Client: An aspartate sits at the start of a strand in this site, just past a loop and near a helix. The target is a bacterial DUF493 domain-containing protein, possibly just one domain of it, and the binder is a nanobody.

Target: MSNENDTQPFCHRKPDIEYPCEWEYRVIGTDQQALIAAIEQACASKNPDINLSNVSSKGKYVSMNVTVTVENEAIRNDIFNQLQQNEAVKMVI

Starting nanobody: QLQLVESGGGLVQAGGSMRLSCAASRNVDIDQYGWHRQAPGKQRELVAKIYDFGTLYADSVKGRFTISRDNTKNTVYLQMNSLKVEDTAVYYCAARDRVYKAYYWGQGTQVTVSS

Here is the predicted structure of the unmutated complex.
């Protein structure tokens, strides 16, 4: 295919998601205890699986993976928004 | 079925120290332990959690309480220093099974801090 698909201005689309499903967030911040607290708050009563994934070479940034079962898209997005709005969270993916 | 048994509670004077222990009834792979407390007329609150990678403390106990674990004994501890009357509560141990993510709770142990 030459660049003929370039004339198809179709956005990247996620596959159809069947709910409930396990969803993973990557959460990045500078204060590990505050970051854990933010995750626990956003995922209240959903029994999240939290793991430390990375610490920057100078120890400034902490990256955590959070896996949680989400019942629908609204809940998945609500968790993302709570994490994004928390002052302890510098980035959520 | 996993059972958690708290011990070490009792009466202590303000400014004193006390250590709580919580032993799991079986050798089960636990990925997190927690201590919670419930004072009279209050809702149960988190005191401390311990994960494989770190710990979390309630602001009210930071610097005074220390959570630790001994995985070879399936036991979690709470060292409580500089105790205050406000620390008076029933303290509950909690644990989560790594495989099934099931939470288990102890029956609680009373801690009473007198002035």
């Amino acid at each position: 295919m030459s660049n003929e698909n370039d004339t198809q201005p179709f956005c990247h689309r996620k596959p159809d998601i069947e709910y409930p499903c396990e969803w993973e967030y990557r959460v990045i911040g500078t204060d590990q205890q505050a970051l854990i607290a933010a995750i626990e708050q956003a995922c209240a009563s959903k029994n999240p699986d939290i793991n430390l994934s990375n610490v920057s070479s100078k120890g400034k940034y902490v990256s955590m993976n959070v896996t949680v079962t989400v019942e629908n898209e609204a809940i998945r997005n609500d968790i993302f928004n709570q994490l994004q709005q928390n002052e302890a969270v510098k980035m959520v993916i | 079925q996993l059972q958690l048994v708290e011990s070490g509670g009792g009466l202590v004077q303000a400014g004193g120290s006390m250590r709580l222990s919580c032993a799991a009834s079986r050798n089960v792979d636990i990925d997190q332990y927690g201590w919670h407390r419930q004072a009279p007329g209050k809702q149960r609150e988190l005191v401390a959690k311990i994960y494989d990678f770190g710990t979390l403390y309630a602001d009210s106990v930071k610097g005074r309480f220390t959570i630790s674990r001994d995985n070879t004994k399936n036991t979690v501890y709470l060292q409580m220093n500089s105790l205050k009357v406000e620390d008076t509560a029933v303290y509950y141990c909690a644990a989560r099974d790594r495989v099934y993510k099931a939470y288990y709770w102890g029956q609680g142990t009373q801690v009473t801090v007198s002035s």

Consultant: That aspartate is target D49, and the helix carries target Q32, Q33, I36, A37 and E40. Nanobody numbering here is sequential and follows no antibody scheme. All structures and binding outcomes are computed estimates, with no measurements behind them.

Client: The first mutant is R96→P with Y103→E. Binder R96 forms a salt bridge with target D49 and hydrogen bonds with N47 and the P48 backbone, while binder Y103 rests against N47. What happens?

Consultant: It is a large predicted loss, with no reliable pose. Removing both side chains' contacts together probably leaves CDR3 too little grip in this background.

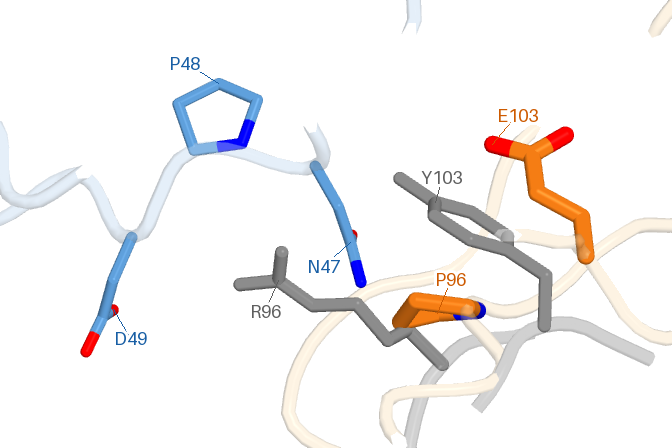
R96→P and Y103→E overlaid on the earlier pose near target N47, P48 and D49, with old side chains gray, new ones orange and target residues blue. These views use one predicted model apiece and draw its polar contacts as dashes; only those that persist from model to model count as bonds in the text.

Client: What about F53→V with Y103→L? Binder F53, in CDR2, nestles among target I36, I50, N51, L52 and M64, and its backbone bonds to target Q32.

Consultant: This is a poorer predicted binder, and its placement is uncertain. Valine may be too short to fill that largely hydrophobic patch, though losing the tyrosine against target N47 could also matter.

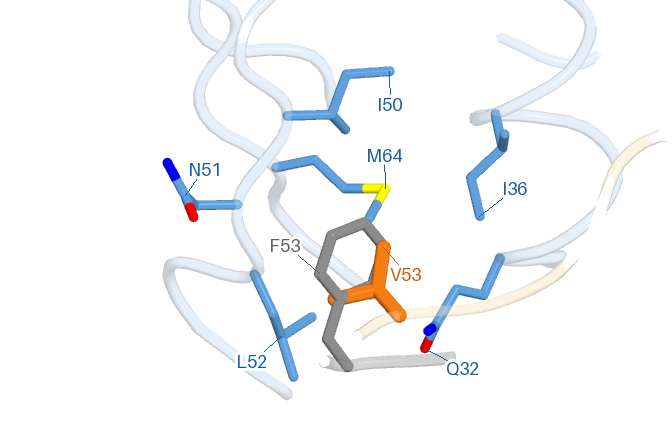
F53→V among target I36, I50, L52 and M64.

Client: And L56→Y with K101→H? Binder L56 lies against target I36 and A37. Binder K101 pairs with target D49 and bonds to N47 through its backbone.

Consultant: The predicted loss is large, and no dependable pose emerges. Tyrosine may crowd the helix, while a mostly neutral histidine is a weak substitute in a salt bridge.

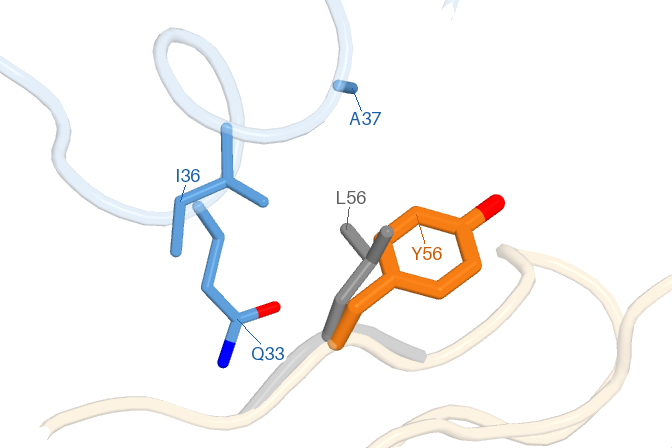
L56→Y overlaid on the earlier pose beside target Q33, I36 and A37.

Client: Suppose L56→Y comes with G54→S instead. Binder G54 only grazes target Q32.

Consultant: That is also a much poorer predicted binder, without a clear placement. The shared tyrosine is a suspect, but glycine may allow a CDR2 turn that serine strains.

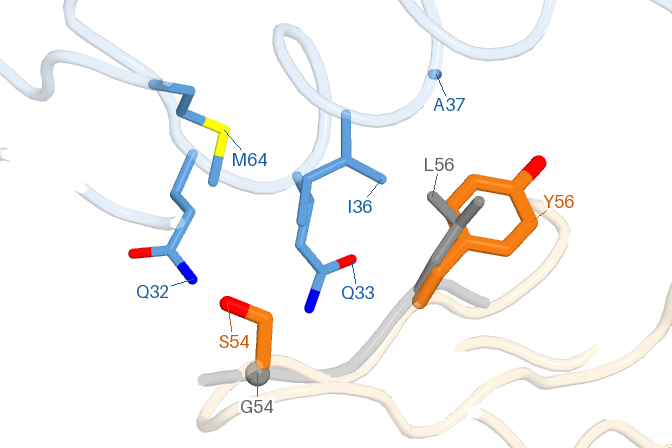
G54→S and L56→Y overlaid on the earlier pose near target Q32, I36 and A37.

Client: How does Y51→G with L56→I fare? Both old residues touch target I36, and binder Y51 hydrogen-bonds to target E40.

Consultant: It brings a large predicted loss, leaving the new contacts unknown. Glycine removes both ring and hydroxyl, probably opening a gap, and isoleucine branches differently from leucine.

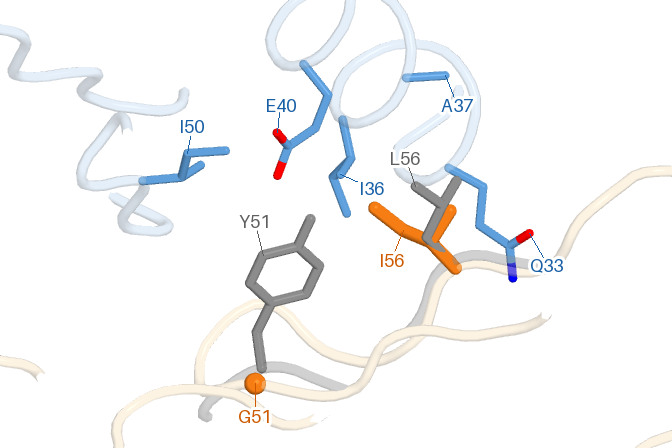
Y51→G and L56→I overlaid on the earlier pose near target I36, A37 and E40.

Client: Take F53→S with R96→H, changing the ring on the hydrophobic patch and the arginine at target D49.

Consultant: Predicted binding is far poorer, and the pose is unresolved. A small, polar serine seems ill suited to covering target I36 and L52, though its effect cannot be separated from the histidine's.

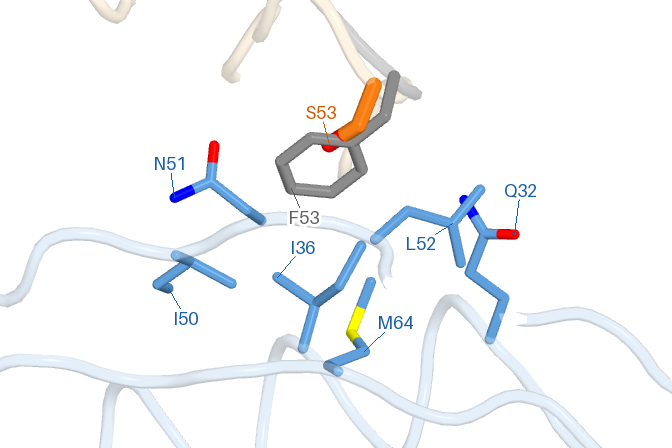
F53→S overlaid on the earlier pose among target I36, I50, L52 and M64.

Client: What of F53→L, on that same patch, with T55→I? Binder T55 just brushes target Q33 and I36.

Consultant: Again there is a large predicted loss and no trustworthy pose. The patch may need a flat ring as well as hydrophobicity, or isoleucine may disturb the CDR2 turn.

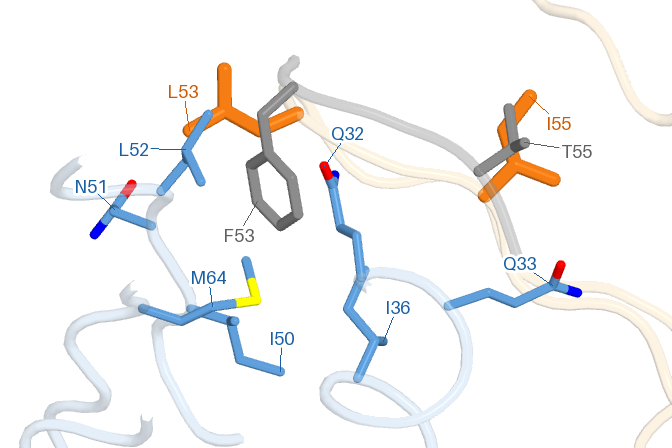
F53→L and T55→I near target Q33, I36, L52 and M64.

Client: And Y51→R with T55→H? These replace the tyrosine on target I36 and E40, and the threonine skimming the helix.

Consultant: The mutant is a far poorer predicted binder and cannot be placed reliably. Arginine could in principle pair with target E40, but it probably cannot reproduce the ring's packing. Histidine may contribute too.

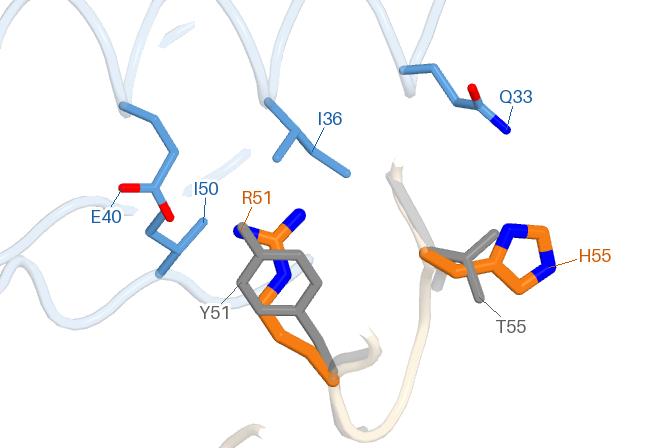
Y51→R and T55→H overlaid on the earlier pose near target Q33, I36 and E40.

Client: Y51→W with K101→I changes that same tyrosine and the lysine at target D49. What follows?

Consultant: A large predicted loss follows, with no settled pose. Tryptophan may be too bulky beside the helix, and isoleucine cannot form a salt bridge.

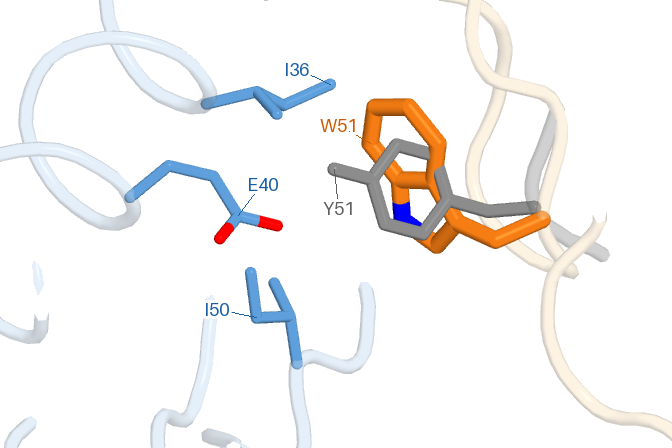
Y51→W overlaid on the earlier pose beside target I36, E40 and I50.

Client: What if Y51→G and F53→Y come together? Both original rings touch target I36.

Consultant: The result is a much poorer predicted binder whose contacts cannot be read. Plausibly, glycine leaves a hollow while the added hydroxyl meets a greasy surface.

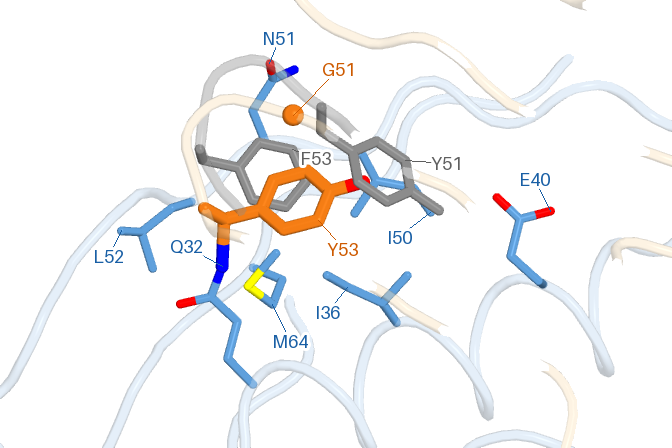
Y51→G and F53→Y near target I36, E40, I50 and L52.

Client: How about Q32→N with T55→K? The binder's own Q32, in CDR1, has no steady contact, and its T55 only skims target Q33 and I36.

Consultant: This gives a predicted gain and becomes the working design. Binder N32 still has no steady partner, and K55 merely skims the same residues. Elsewhere, binder K101 now packs against target D49, and binder R96 loses its bond to the target P48 backbone. These contacts do not really explain the gain.

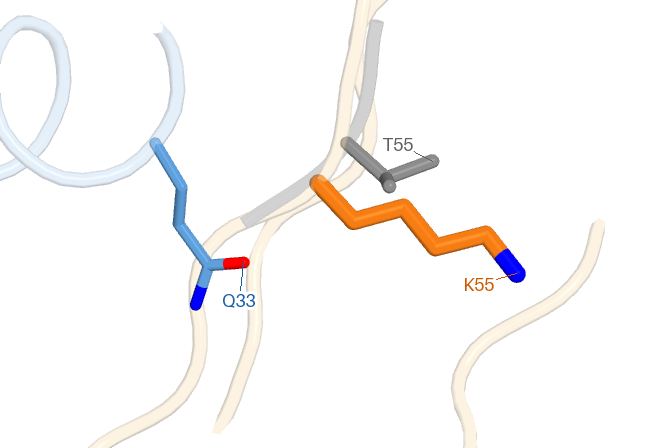
T55→K beside target Q33.

Client: From there, consider Y51→F with L56→F. Binder Y51 now touches target I36 and I50 and bonds to E40, while binder L56 meets I36, A37 and E40.

Consultant: The predicted loss is large, with no credible pose. Phenylalanine lacks the hydroxyl that bonds to target E40, and a ring at binder position 56 may crowd the helix.

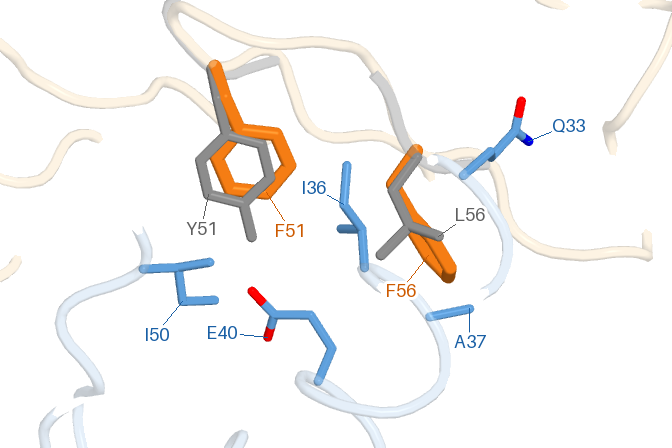
Y51→F and L56→F overlaid on the earlier pose near target I36, A37 and E40.

Client: And K55→T with R96→P? The lysine grazes the helix, and the arginine bonds to target N47 and pairs with D49.

Consultant: It is a better predicted binder, so the working design now carries N32 and P96, with T55 restored. The pose shifts. The binder's T55 backbone bonds to target Q33, and its P96 rests on target D49. Binder N32 packs against and hydrogen-bonds to D49, and also bonds to the target I50 backbone, while binder K101 lets go of N47 and D49. The asparagine may make up for the arginine, help that the earlier proline mutant lacked, although that one also carried Y103→E.

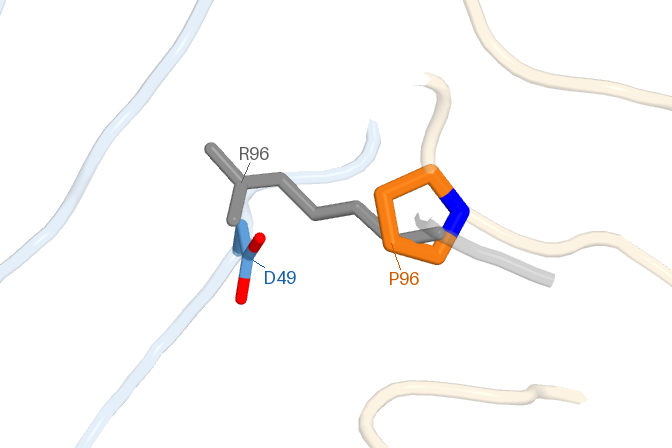
R96→P beside target D49, with the old binder overlaid on the new pose.

Client: What does Y100→T with Y103→E do? Binder Y100 has no lasting contact, and Y103 still leans on target N47.

Consultant: It produces a large predicted loss and an uncertain pose. The contacts offer little explanation. Binder Y100 might support the shape of CDR3, or extra negative charge might be unwelcome in this background.

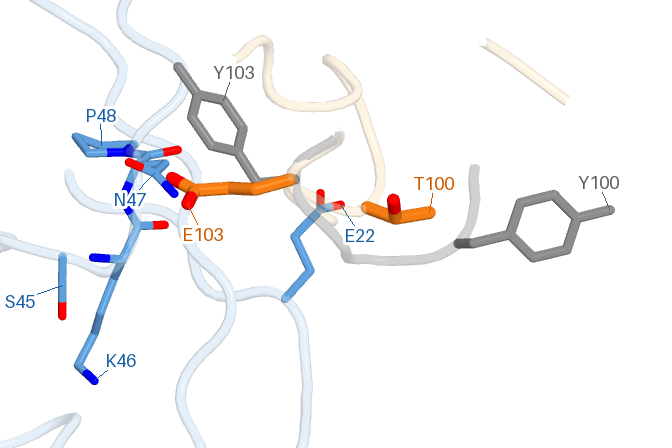
Y100→T and Y103→E overlaid on the earlier pose near target E22, K46 and N47.

Client: Consider K49→F with R98→N. Binder K49 forms a salt bridge with target E40 and bonds to the P48 backbone. Binder R98 now pairs with target D49.

Consultant: That makes a far poorer predicted binder, with no clear pose. Both mutations remove positive partners for the target's acids, which is the likely cost.

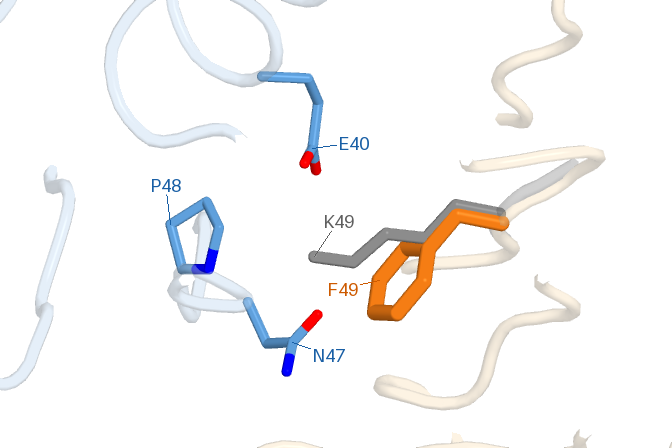
K49→F overlaid on the earlier pose near target E40, N47 and P48.

Client: And Y51→F with Y103→M? One tyrosine meets target I36, I50 and E40, and the other N47.

Consultant: The mutant shows a large predicted loss and no reliable placement. Both mutants containing Y51→F suffer, suggesting that the hydroxyl's bond to target E40 matters, though neither isolates it.

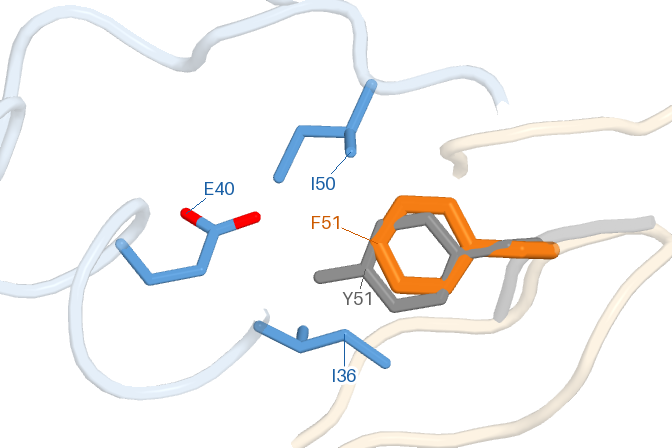
Y51→F overlaid on the earlier pose beside target I36, E40 and I50.

Client: What about F53→Y with K101→R? Binder F53 still covers the hydrophobic patch, and K101 now touches target E22.

Consultant: Conservative as they look, they bring a large predicted loss and leave the pose undefined. Burying a hydroxyl in that patch may be costly, but an effect of the arginine cannot be excluded.

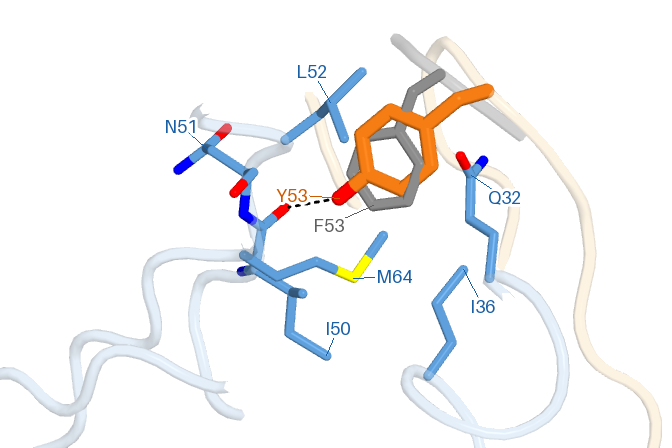
F53→Y among target I36, I50, L52 and M64.

Client: How does D31→S with Y103→E fare? Binder D31 sits near the like-charged target D49, and binder Y103 lies against target N47.

Consultant: There is a predicted gain, and both mutations join the working design. Neither new residue makes a steady contact, but binder A94 now packs against target N47. Serine probably relieves repulsion from target D49. It also offsets the glutamate's added charge, which might explain why Y103→E is tolerated here.

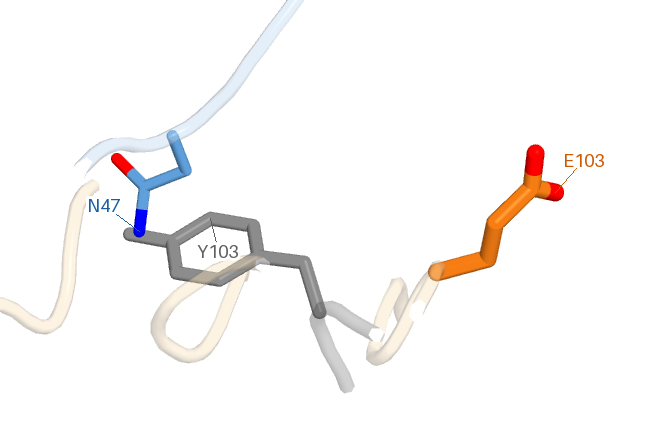
Y103→E beside target N47.

Client: And K49→V with L56→V? The lysine pairs with target E40 and bonds to N47 and the P48 backbone. The leucine covers target I36, A37 and E40.

Consultant: This is a much poorer predicted binder, lacking a dependable pose. Valine cannot supply the lysine's charge or hydrogen bonds, and probably covers less of the helix than leucine does.

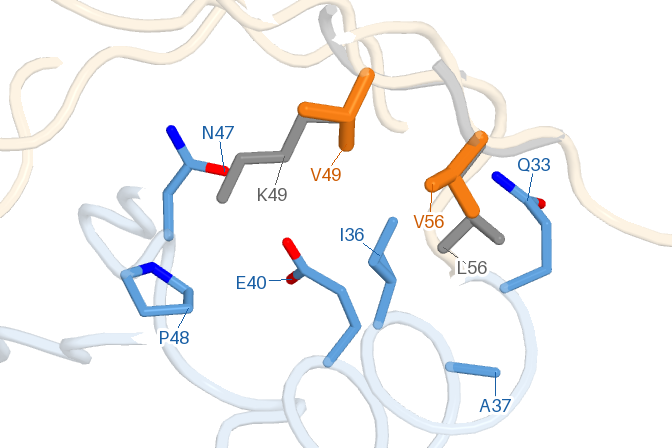
K49→V and L56→V overlaid on the earlier pose near target I36, A37, E40 and N47.

Client: Which design comes out best overall?

Consultant: The one carrying D31→S, Q32→N, R96→P and Y103→E. It is a far better predicted binder than the start, with a confidently modelled interface.

Final nanobody: QLQLVESGGGLVQAGGSMRLSCAASRNVDISNYGWHRQAPGKQRELVAKIYDFGTLYADSVKGRFTISRDNTKNTVYLQMNSLKVEDTAVYYCAAPDRVYKAEYWGQGTQVTVSS

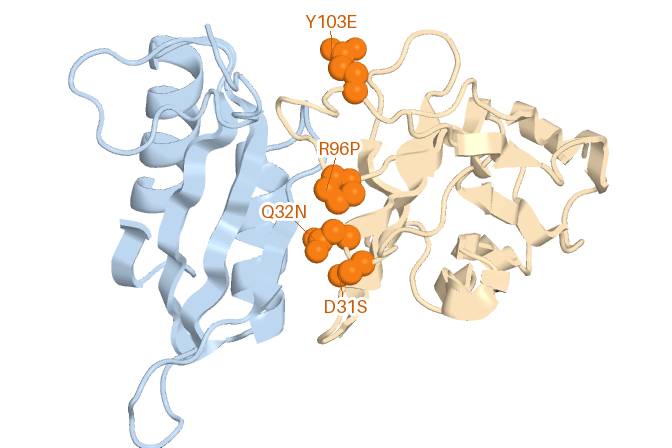
The whole final complex, with the target pale blue, the binder pale orange and side chains that differ from the start as orange spheres.

Client: So what does this target want from a binder?

Consultant: The predictions favor keeping the CDR2 core. That means phenylalanine at binder position 53 for the patch around target I36, I50, L52 and M64, and leucine at 56 along the helix. Target E40 is served by the binder's tyrosine at 51, offering ring and hydroxyl, and its lysine at 49, offering positive charge.

Around target D49, they favor a binder with asparagine at 32 for hydrogen bonds, proline at 96 for packing, arginine at 98 for a salt bridge, and a neutral residue at 31.

They argue against shrinking or enlarging the CDR2 core residues, adding a hydroxyl at binder position 53, or stripping the target's acids of their positive partners. Since the mutations all come in pairs, these preferences are inferences, and they depend on context. R96→P with Y103→E is a large predicted loss in the starting nanobody, yet the predictions favor a design with that same pair once binder S31 and N32 are present.